# Nanobody mutations against a heme oxygenase

The target is a heme oxygenase from Hyphomicrobiales: MTTSLRRFQLRERTAAAHAMVDAAIGDFTSLDNYRRYLTSLYRFRAPLEADLSADWSAVLGRWRPAAVADELRLDMIDLGVELPALERRGTPIGACDLLGTLYVLEGSSLGAQLLYKRARELGLSANYGARHLARQCARLKDWRAFLDILEADGQFDIEAATLASLSTFAAAASAFGARA

The starting nanobody, numbered sequentially like the target: DVQLVESGGGLVQAGGSLRLSCAASGFTFDDYEMYWGRQAPGKGREWVSGITGSGKYSAYASSVKGRFTISRDNAKNTLYLQMNNLKPEDTALYYCVKEKYVFTLSGFYPSSYDYWGQGTQVTVSS

Backbone model:
């Protein structure tokens, strides 16, 4: 039975995990809170972006996912945040996991405008302390392109994509919640 | 403010055709997937069809596949549903639907509620 678009199915299947990540993130009311946010986001994104560096052009064509770990590192240097030790991932991202993982990473860019506004209120900018947010804000058209890739993939498996999305949300929740 | 205004419903005999329209405003239309939903008398809301922001990909409920065609005109901020070979079981209030938002890292859990228009009535007589 054909149901909804694949993105809508992923949204419905992962809503609870999404809510857990949103609940785990602190606020941006101070530079100290923002520094903790940078550390947590770096722990979350840097290992995943390293795994995504493989050549996925057979699935993604010319489109490339966001890579903001370098911007994060520069933002952390600006704000005097020491780079944390990163845990290595146990299993590389496989072909059946790719689109479910990217759903979470690319979807996170849609909230960046709100976060960037809050970072600006702390005196940060695209040139100091908030480069990663500025870069993510520019990616709304890339989200639209990703959704077309998601619908076009001939090997798409909703069960595998759901599990990959849930694992990615869990990694985010762990990075933001376990830093204490 | 997000506004979704459906039109084009009416009374039609079984086997007939109707074209529904949804005028959208208050957001950047081509950035969002759009959907049609419907609610038959005494029943819950059900998903009918969806289309990507680009308009390149669409999906249909099995009950309407082959008879209904979703499309969009991004220059006019308008969503369409062409309904052919209508059946009495297609009788329902038809809604244009926009997703409220997808994801934030702001510490808010966004409501999963979508924006729904007021609906346009389609009645198919036997």
């Amino acid at each position: 039975m054909t149901t909804s678009l694949r993105r809508f199915q992923l949204r419905e299947r992962t809503a609870a995990a999404h809510a857990m990540v949103d609940a785990a993130i602190g606020d941006f009311t101070s530079l100290d809170n923002y520094r903790r946010y940078l550390t947590s986001l770096y722990r979350f994104r840097a290992p995943l972006e390293a795994d995504l560096s493989a050549d996925w052009s057979a699935v993604l064509g010319r489109w490339r996912p966001a890579a903001v770990a370098d911007e994060l590192r520069l933002d952390m240097i600006d704000l005097g945040v020491e780079l944390p030790a990163l845990e290595r991932r146990g299993t590389p991202i496989g072909a059946c996991d790719l689109l479910g993982t990217l759903y979470v990473l690319e979807g996170s860019s849609l909230g960046a405008q709100l976060l960037y506004k809050r970072a600006r209120e702390l005196g940060l900018s695209a040139n100091y302390g908030a480069r990663h947010l500025a870069r993510q804000c520019a990616r709304l058209k890339d989200w639209r392109a990703f959704l077309d890739i998601l619908e076009a993939d001939g090997q798409f498996d909703i069960e595998a994509a759901t599990l990959a999305s849930l694992s990615t949300f869990a990694a985010a929740a762990s990075a933001f919640g376990a830093r204490a | 403010d997000v506004q979704l205004v459906e039109s084009g419903g009416g009374l039609v005999q079984a086997g007939g055709s109707l074209r529904l329209s949804c005028a959208a405003s208050g957001f950047t239309f081509d950035d969002y997937e759009m959907y049609w939903g419907r609610q038959a008398p005494g029943k819950g809301r059900e998903w009918v069809s969806g289309i990507t922001g680009s308009g390149k990909y669409s999906a249909y409920a099995s009950s309407v596949k082959g008879r209904f065609t979703i499309s969009r005109d991004n220059a006019k901020n308008t969503l369409y549903l062409q309904m052919n070979n209508l059946k009495p079981e297609d009788t329902a209030l038809y809604y244009c639907v926009k997703e409220k938002y997808v994801f934030t890292l702001s510490g808010f859990y966004p409501s999963s509620y979508d924006y729904w228009g007021q609906g346009t009535q389609v009645t198919v007589s036997s």

Every structure and outcome here is a computer prediction, not a laboratory measurement.

## T104L + G107S + Y109F

Would the nanobody bind better or worse after T104L + G107S + Y109F? Worse, by prediction. In CDR3, Y109 lies against target H18 and A19, but F109 makes no lasting contact. L104 trades target G111 for target S108 and F169, while position 107 still only grazes target D22. The binder shifts, and the starting design stays.

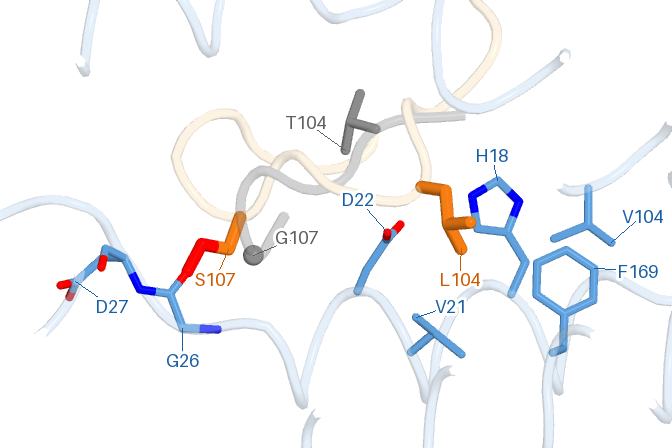
T104L and G107S near target H18, D22 and F169, with old side chains gray, new ones orange and target residues blue. These views use one predicted model apiece and draw its polar contacts as dashes; a bond that most other predictions lack is treated as absent in the text.

## A59V + P110R

Does A59V + P110R make the binder less effective? No, it is predicted to be about equally effective. V59 in CDR2 adds target T3 to alanine's contacts with S4 and L5. R110 meets target H18 and forms a salt bridge with D22, where proline had no stable partner. However, the binder moves and its L105 leaves target I25, perhaps offsetting the gains. Neither mutation is kept.

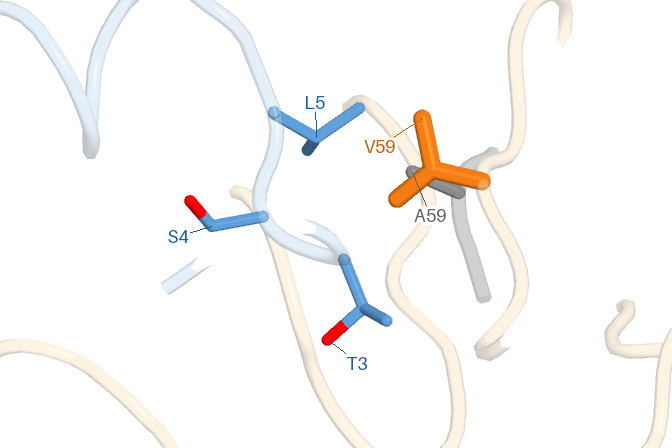
A59V beside target T3, S4 and L5.

## F103H + D114Q

Does binding get worse or better with F103H + D114Q? Worse, most likely, in the model. The binder's F103 rests on target H18 and F169, whereas the more polar histidine only brushes the target. Neutral Q114 loses the salt bridge to target R11. Either loss could explain the drop.

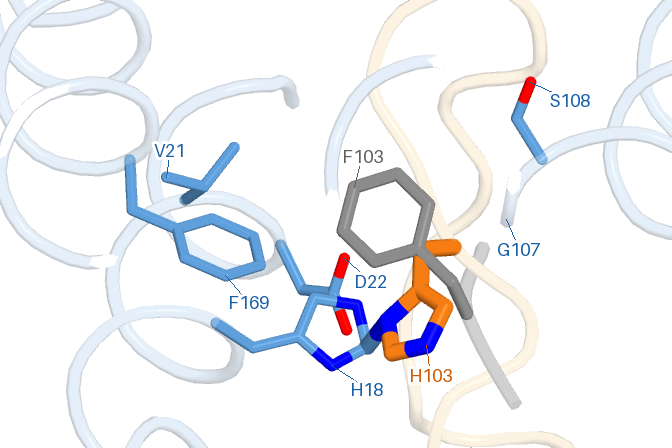
F103H near target H18, G107, S108 and F169.

## Y35D + T52A + S112T

Would Y35D + T52A + S112T improve or weaken binding? The prediction is weaker binding, with no reliable placement on the target. Aspartate puts a charge where the binder's Y35 packs against target F8, and alanine lacks the hydroxyl with which T52 hydrogen-bonds to target D148. The binder's S112 has no regular contact to lose.

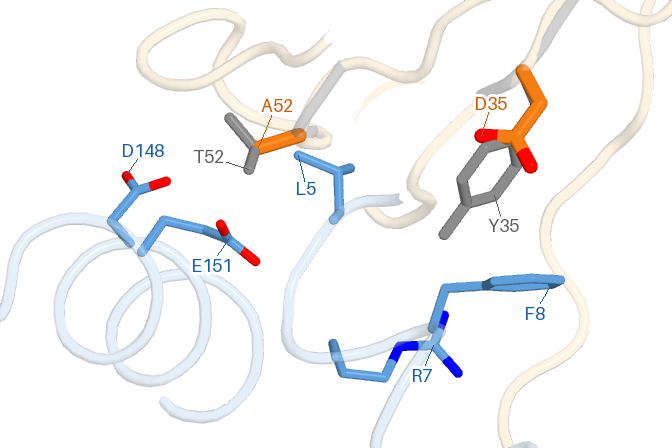
Y35D and T52A, overlaid on the earlier pose, near target F8 and D148.

## A59I + F103R + L105R

Is the binder less effective with A59I + F103R + L105R? Yes, much less, according to the model, which finds no convincing pose. Two charged arginines replace CDR3 side chains that cover target H18, F169, I25 and S108, a largely nonpolar patch that probably suits them poorly. Isoleucine also adds bulk beside target S4 and L5.

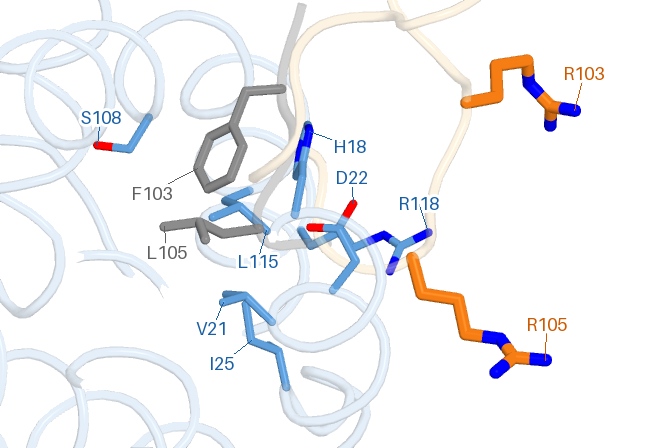
L105R and F103R, overlaid on the earlier pose, near target H18, I25 and S108.

## E33I

Which way does binding go with E33I? It is predicted to get much worse, and the pose becomes uncertain. E33 in CDR1 packs on target L5 and L147 and pairs with R7, though it also sits near the like charge of target E151. Isoleucine cannot form that salt bridge, which this version of the binder may depend on.

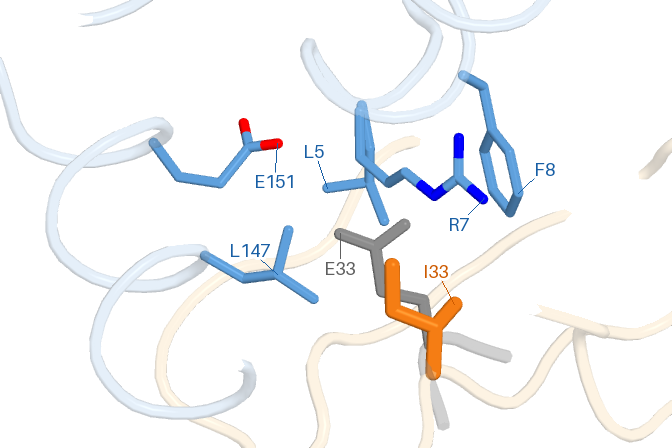
E33I among target L5, R7, F8, L147 and E151.

## Y57K + F103T

Would the nanobody bind better or worse after Y57K + F103T? Far worse, the model suggests, with no dependable pose. Lysine might seem to suit acidic target D148 and E151, but it gives up the ring that Y57 lays across them and A152. Threonine removes another ring from target H18 and F169, so the two effects cannot be separated.

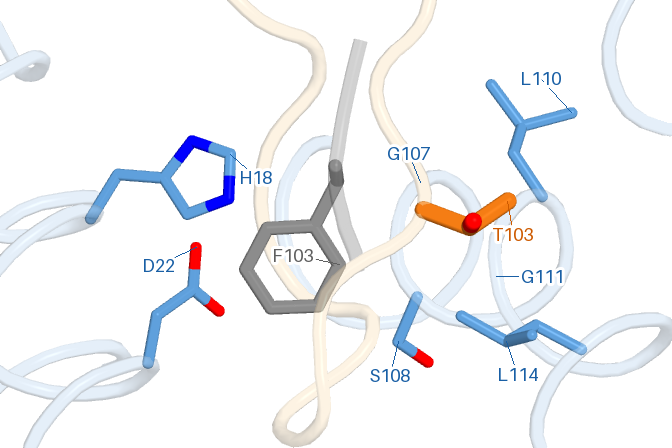
F103T, overlaid on the earlier pose, near target H18, L110 and G111.

## E33Y

Does E33Y reduce the binder's effectiveness? Yes, sharply, in a prediction that settles on no clear pose. Tyrosine cannot replace the salt bridge to target R7, and its large ring may fit badly between target L5 and L147.

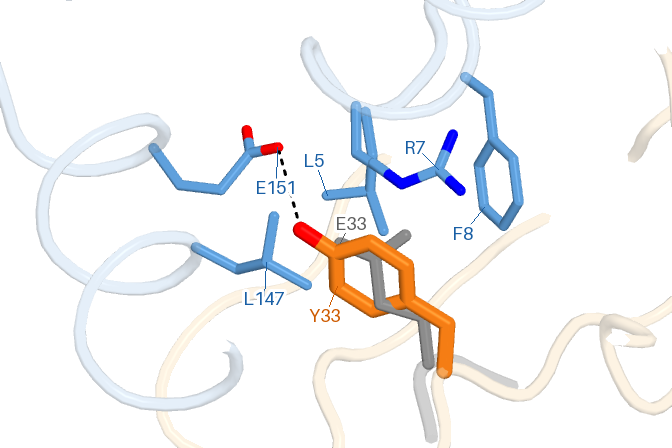
E33Y among target L5, R7, F8, L147 and E151.

## Y35N + T52V + D114S

Does binding get worse or better with Y35N + T52V + D114S? Much worse is the expectation, and the binder cannot be placed reliably. Each mutation removes something used at the interface: the ring against target F8, the hydroxyl bonded to target D148, and the charge paired with target R11. Valine preserves threonine's shape but not its hydrogen bonding.

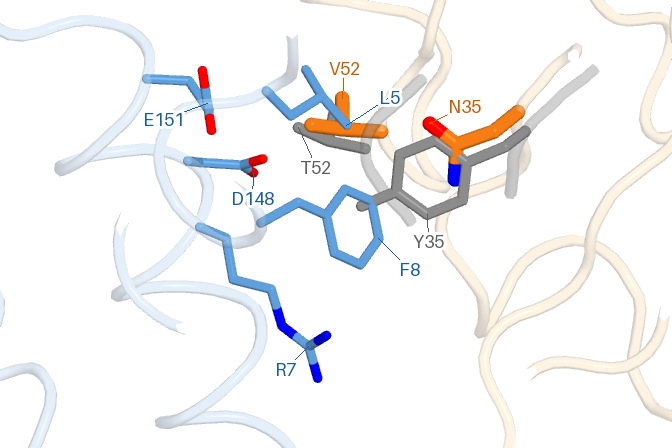
T52V and Y35N near target F8, D148 and E151.

## E99Q + V102H

Would E99Q + V102H strengthen or weaken binding? It is predicted to weaken it greatly, leaving the pose unresolved. E99 in CDR3 forms salt bridges with target R7 and R11, while the binder's V102 only skims target H18. The lost charge is the likelier cause, although histidine may contribute.

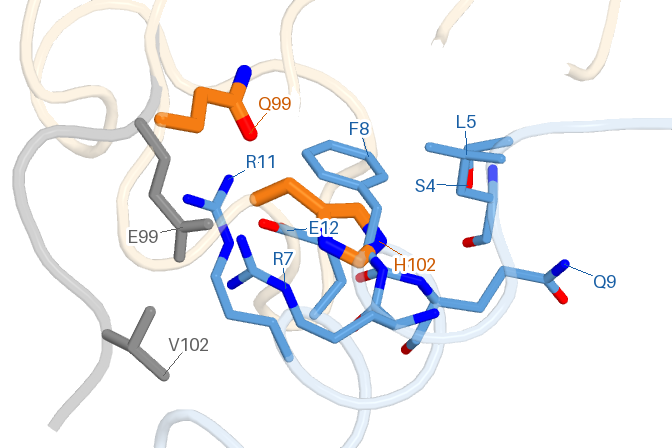
E99Q and V102H, overlaid on the earlier pose, near target R7, F8 and R11.

## D31N + Y57I

Does D31N + Y57I leave the binder less effective? Yes, in the model. I57 keeps tyrosine's contacts with target D148, E151 and A152, but N31 gives up aspartate's contact with target L140 and hardly reaches R144. The binder shifts, gaining some contacts and losing others, with no single clear cause for the decline.

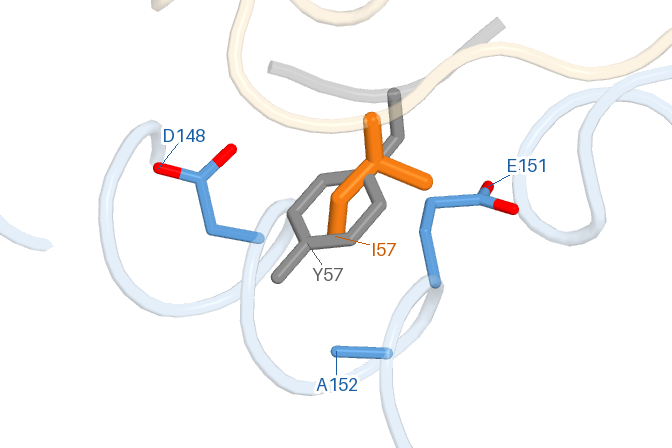
Y57I against target D148, E151 and A152.

## A59M

Is binding worse or better with A59M? Worse, as computed. Methionine touches target S4 and L5 just as alanine does, but the binder's framework residue W47 loses target S4, and CDR3 gains contacts with target G111 and D22. The long side chain may be awkward here, though the contacts do not settle why.

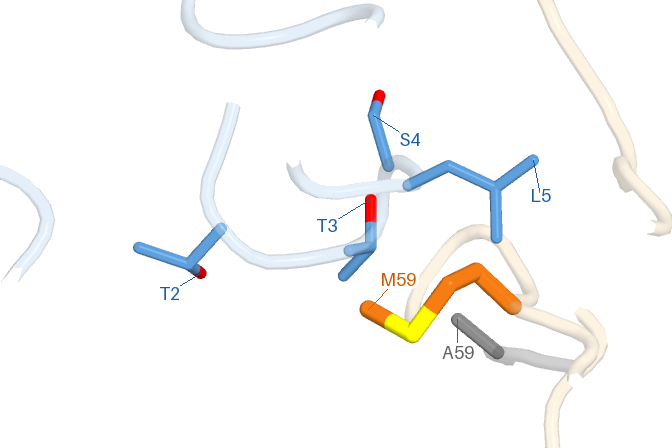
A59M beside target T3, S4 and L5.

## L105P

Would the nanobody bind better or worse after L105P? Better, by prediction. Leucine lies on target I25 and S108; proline keeps I25 and meets D22 instead. Nearby, the binder's Y101 gains a hydrogen bond to target W143. Proline restricts the backbone and may hold CDR3 in a favorable shape. This variant becomes the best design so far.

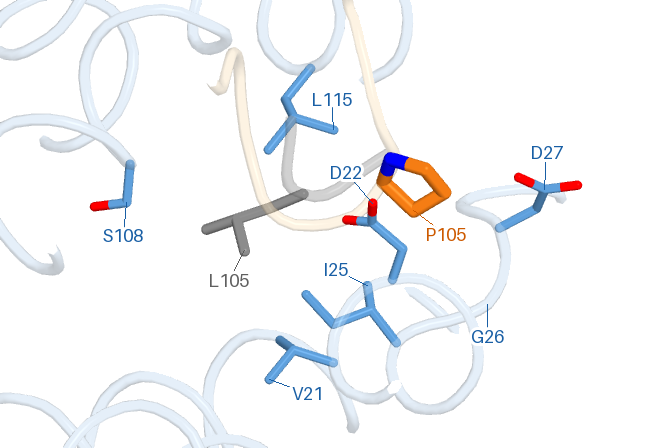
L105P near target D22, I25 and S108.

## E33I + Y57N + Y109F

Does adding E33I + Y57N + Y109F make the binder less effective? No, it is predicted to be far more effective, and all three mutations carry forward.

I33 loses the salt bridge to target R7 but packs against L5, R7, F8 and L147, and no longer puts a negative charge near target E151. N57 hydrogen-bonds to both the side chain and backbone of target D148, while still touching E151 and A152.

Y109 hardly reaches target H18 in the L105P design. F109 bonds to it through the backbone and nestles among target H18, Y103, V104, G107 and F169, a mostly nonpolar pocket suited to a plain ring. The binder's F108 gains target V21 and I25, and its P105 leaves I25 and gains a backbone hydrogen bond to target R118.

E33I and Y109F both appear in earlier losing variants, so their value probably depends on the surrounding sequence. No one mutation can take the credit.

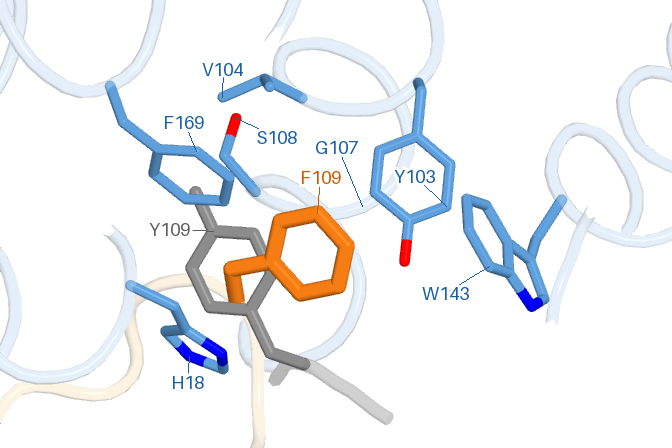
Y109F among target H18, Y103, V104, G107 and F169.

## I33V + I51Y + N57S

Does binding get worse or better with I33V + I51Y + N57S? Far worse, the model expects, offering no trustworthy pose. Valine has less bulk to pack against target L5, F8 and L147, and serine may be too short to reproduce asparagine's bonds to target D148. Tyrosine enlarges a CDR2 residue that only grazes target L5.

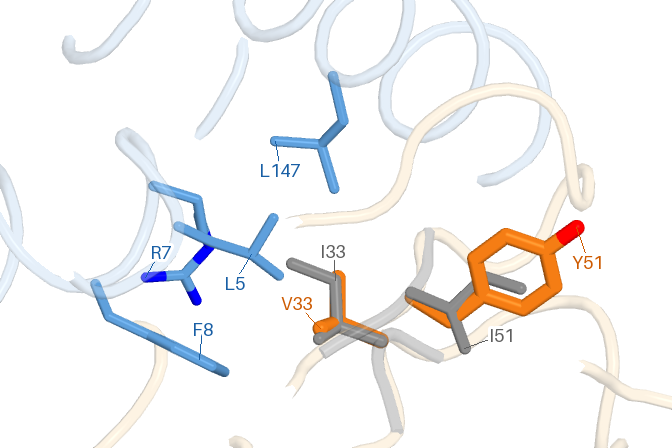
I33V and I51Y near target L5, R7, F8 and L147.

## Y101V + F108L + S112N

Would Y101V + F108L + S112N help or hurt binding? The prediction is that it hurts badly. The binder's F108 spans target V21, I25, F44, S108, F169 and A172, of which leucine retains only V21 and S108. V101 loses tyrosine's contact with target L110 and its hydrogen bond to W143. N112 loses the hydrogen bond that serine now makes to target R11. All three losses may matter.

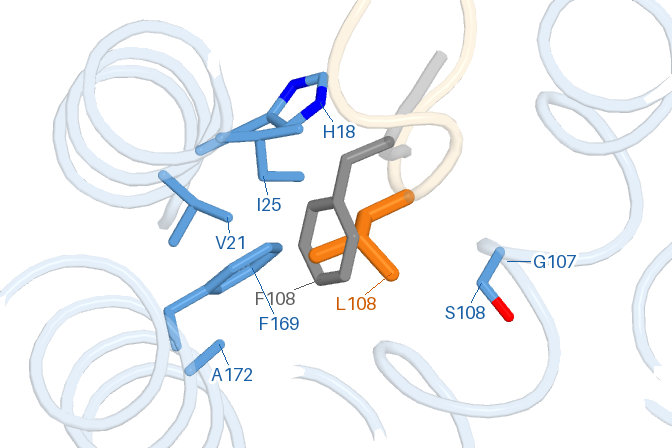
F108L near target V21, I25, S108, F169 and A172.

## K100E + S111K

Is the binder less effective with K100E + S111K? No, more effective, according to the model. K111 rests against target A19, where serine only brushes H18, and the binder's F109 adds target W143. Position 100 has no lasting target contact before or after, so these small changes explain the gain only partly. Both mutations join the best design so far.

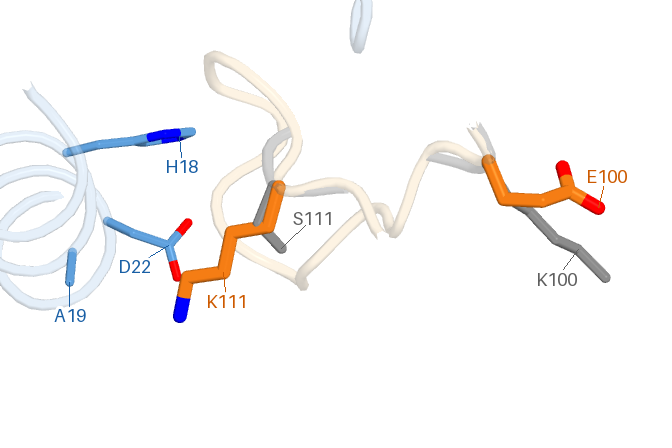
S111K and K100E, shown with target H18, A19 and D22.

## I33S + E99P

Does binding get worse or better with I33S + E99P? Much worse, most likely: the model yields no credible pose. Small, polar serine cannot match isoleucine's packing against target L5, F8 and L147. Proline removes the charge that pairs with target R7 and R11 and may also distort the base of CDR3.

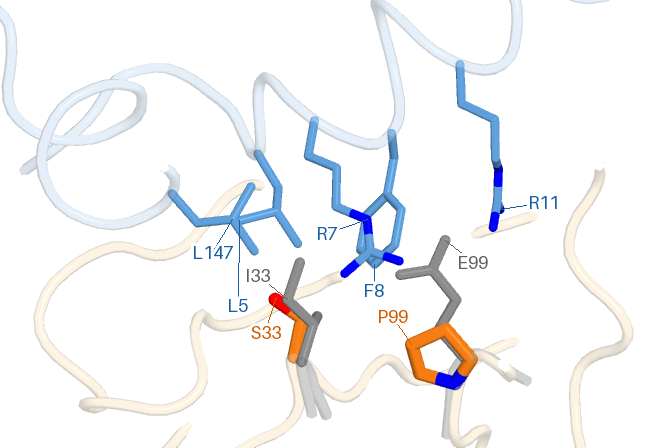
I33S and E99P near target R7, F8, R11 and L147.

## The best design and what the predictions favor

The best design overall carries E33I + Y57N + K100E + L105P + Y109F + S111K. It is predicted to bind far better than the start, with a confidently modelled interface.

Its sequence: DVQLVESGGGLVQAGGSLRLSCAASGFTFDDYIMYWGRQAPGKGREWVSGITGSGKNSAYASSVKGRFTISRDNAKNTLYLQMNNLKPEDTALYYCVKEEYVFTPSGFFPKSYDYWGQGTQVTVSS

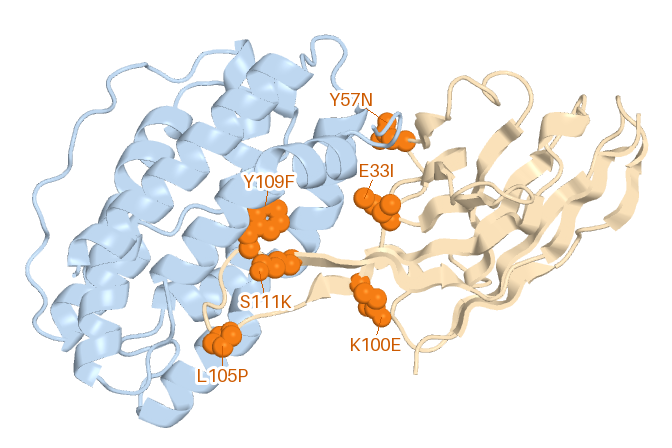
The final complex, with the target pale blue, the binder pale orange and the side chains that differ from the start as orange spheres.

The predictions favor aromatic rings at binder positions 108 and 109, filling the nonpolar surface around target V21, I25, V104 and F169. Proline at binder position 105 supports this arrangement, with binder Y101 bonded to target W143 and binder F103 against target L110 and G111.

Elsewhere they favor acidic residues facing the target's arginines: binder E99 with R7 and R11, D114 with R11, and D30 with R144. Target D148 takes hydrogen bonds from binder T52, S54 and N57. Binder Y35 and I33 cover the patch around target F8, but isoleucine is favored only alongside P105, N57 and F109.

The predictions argue against methionine at binder position 59, and against tyrosine or an unaccompanied isoleucine at 33. On the weaker evidence of combined mutations, they also discourage removing the charges at binder positions 99 and 114, dropping the hydroxyl at 52, or replacing the rings at 35, 101, 103 and 108 with smaller or more polar side chains.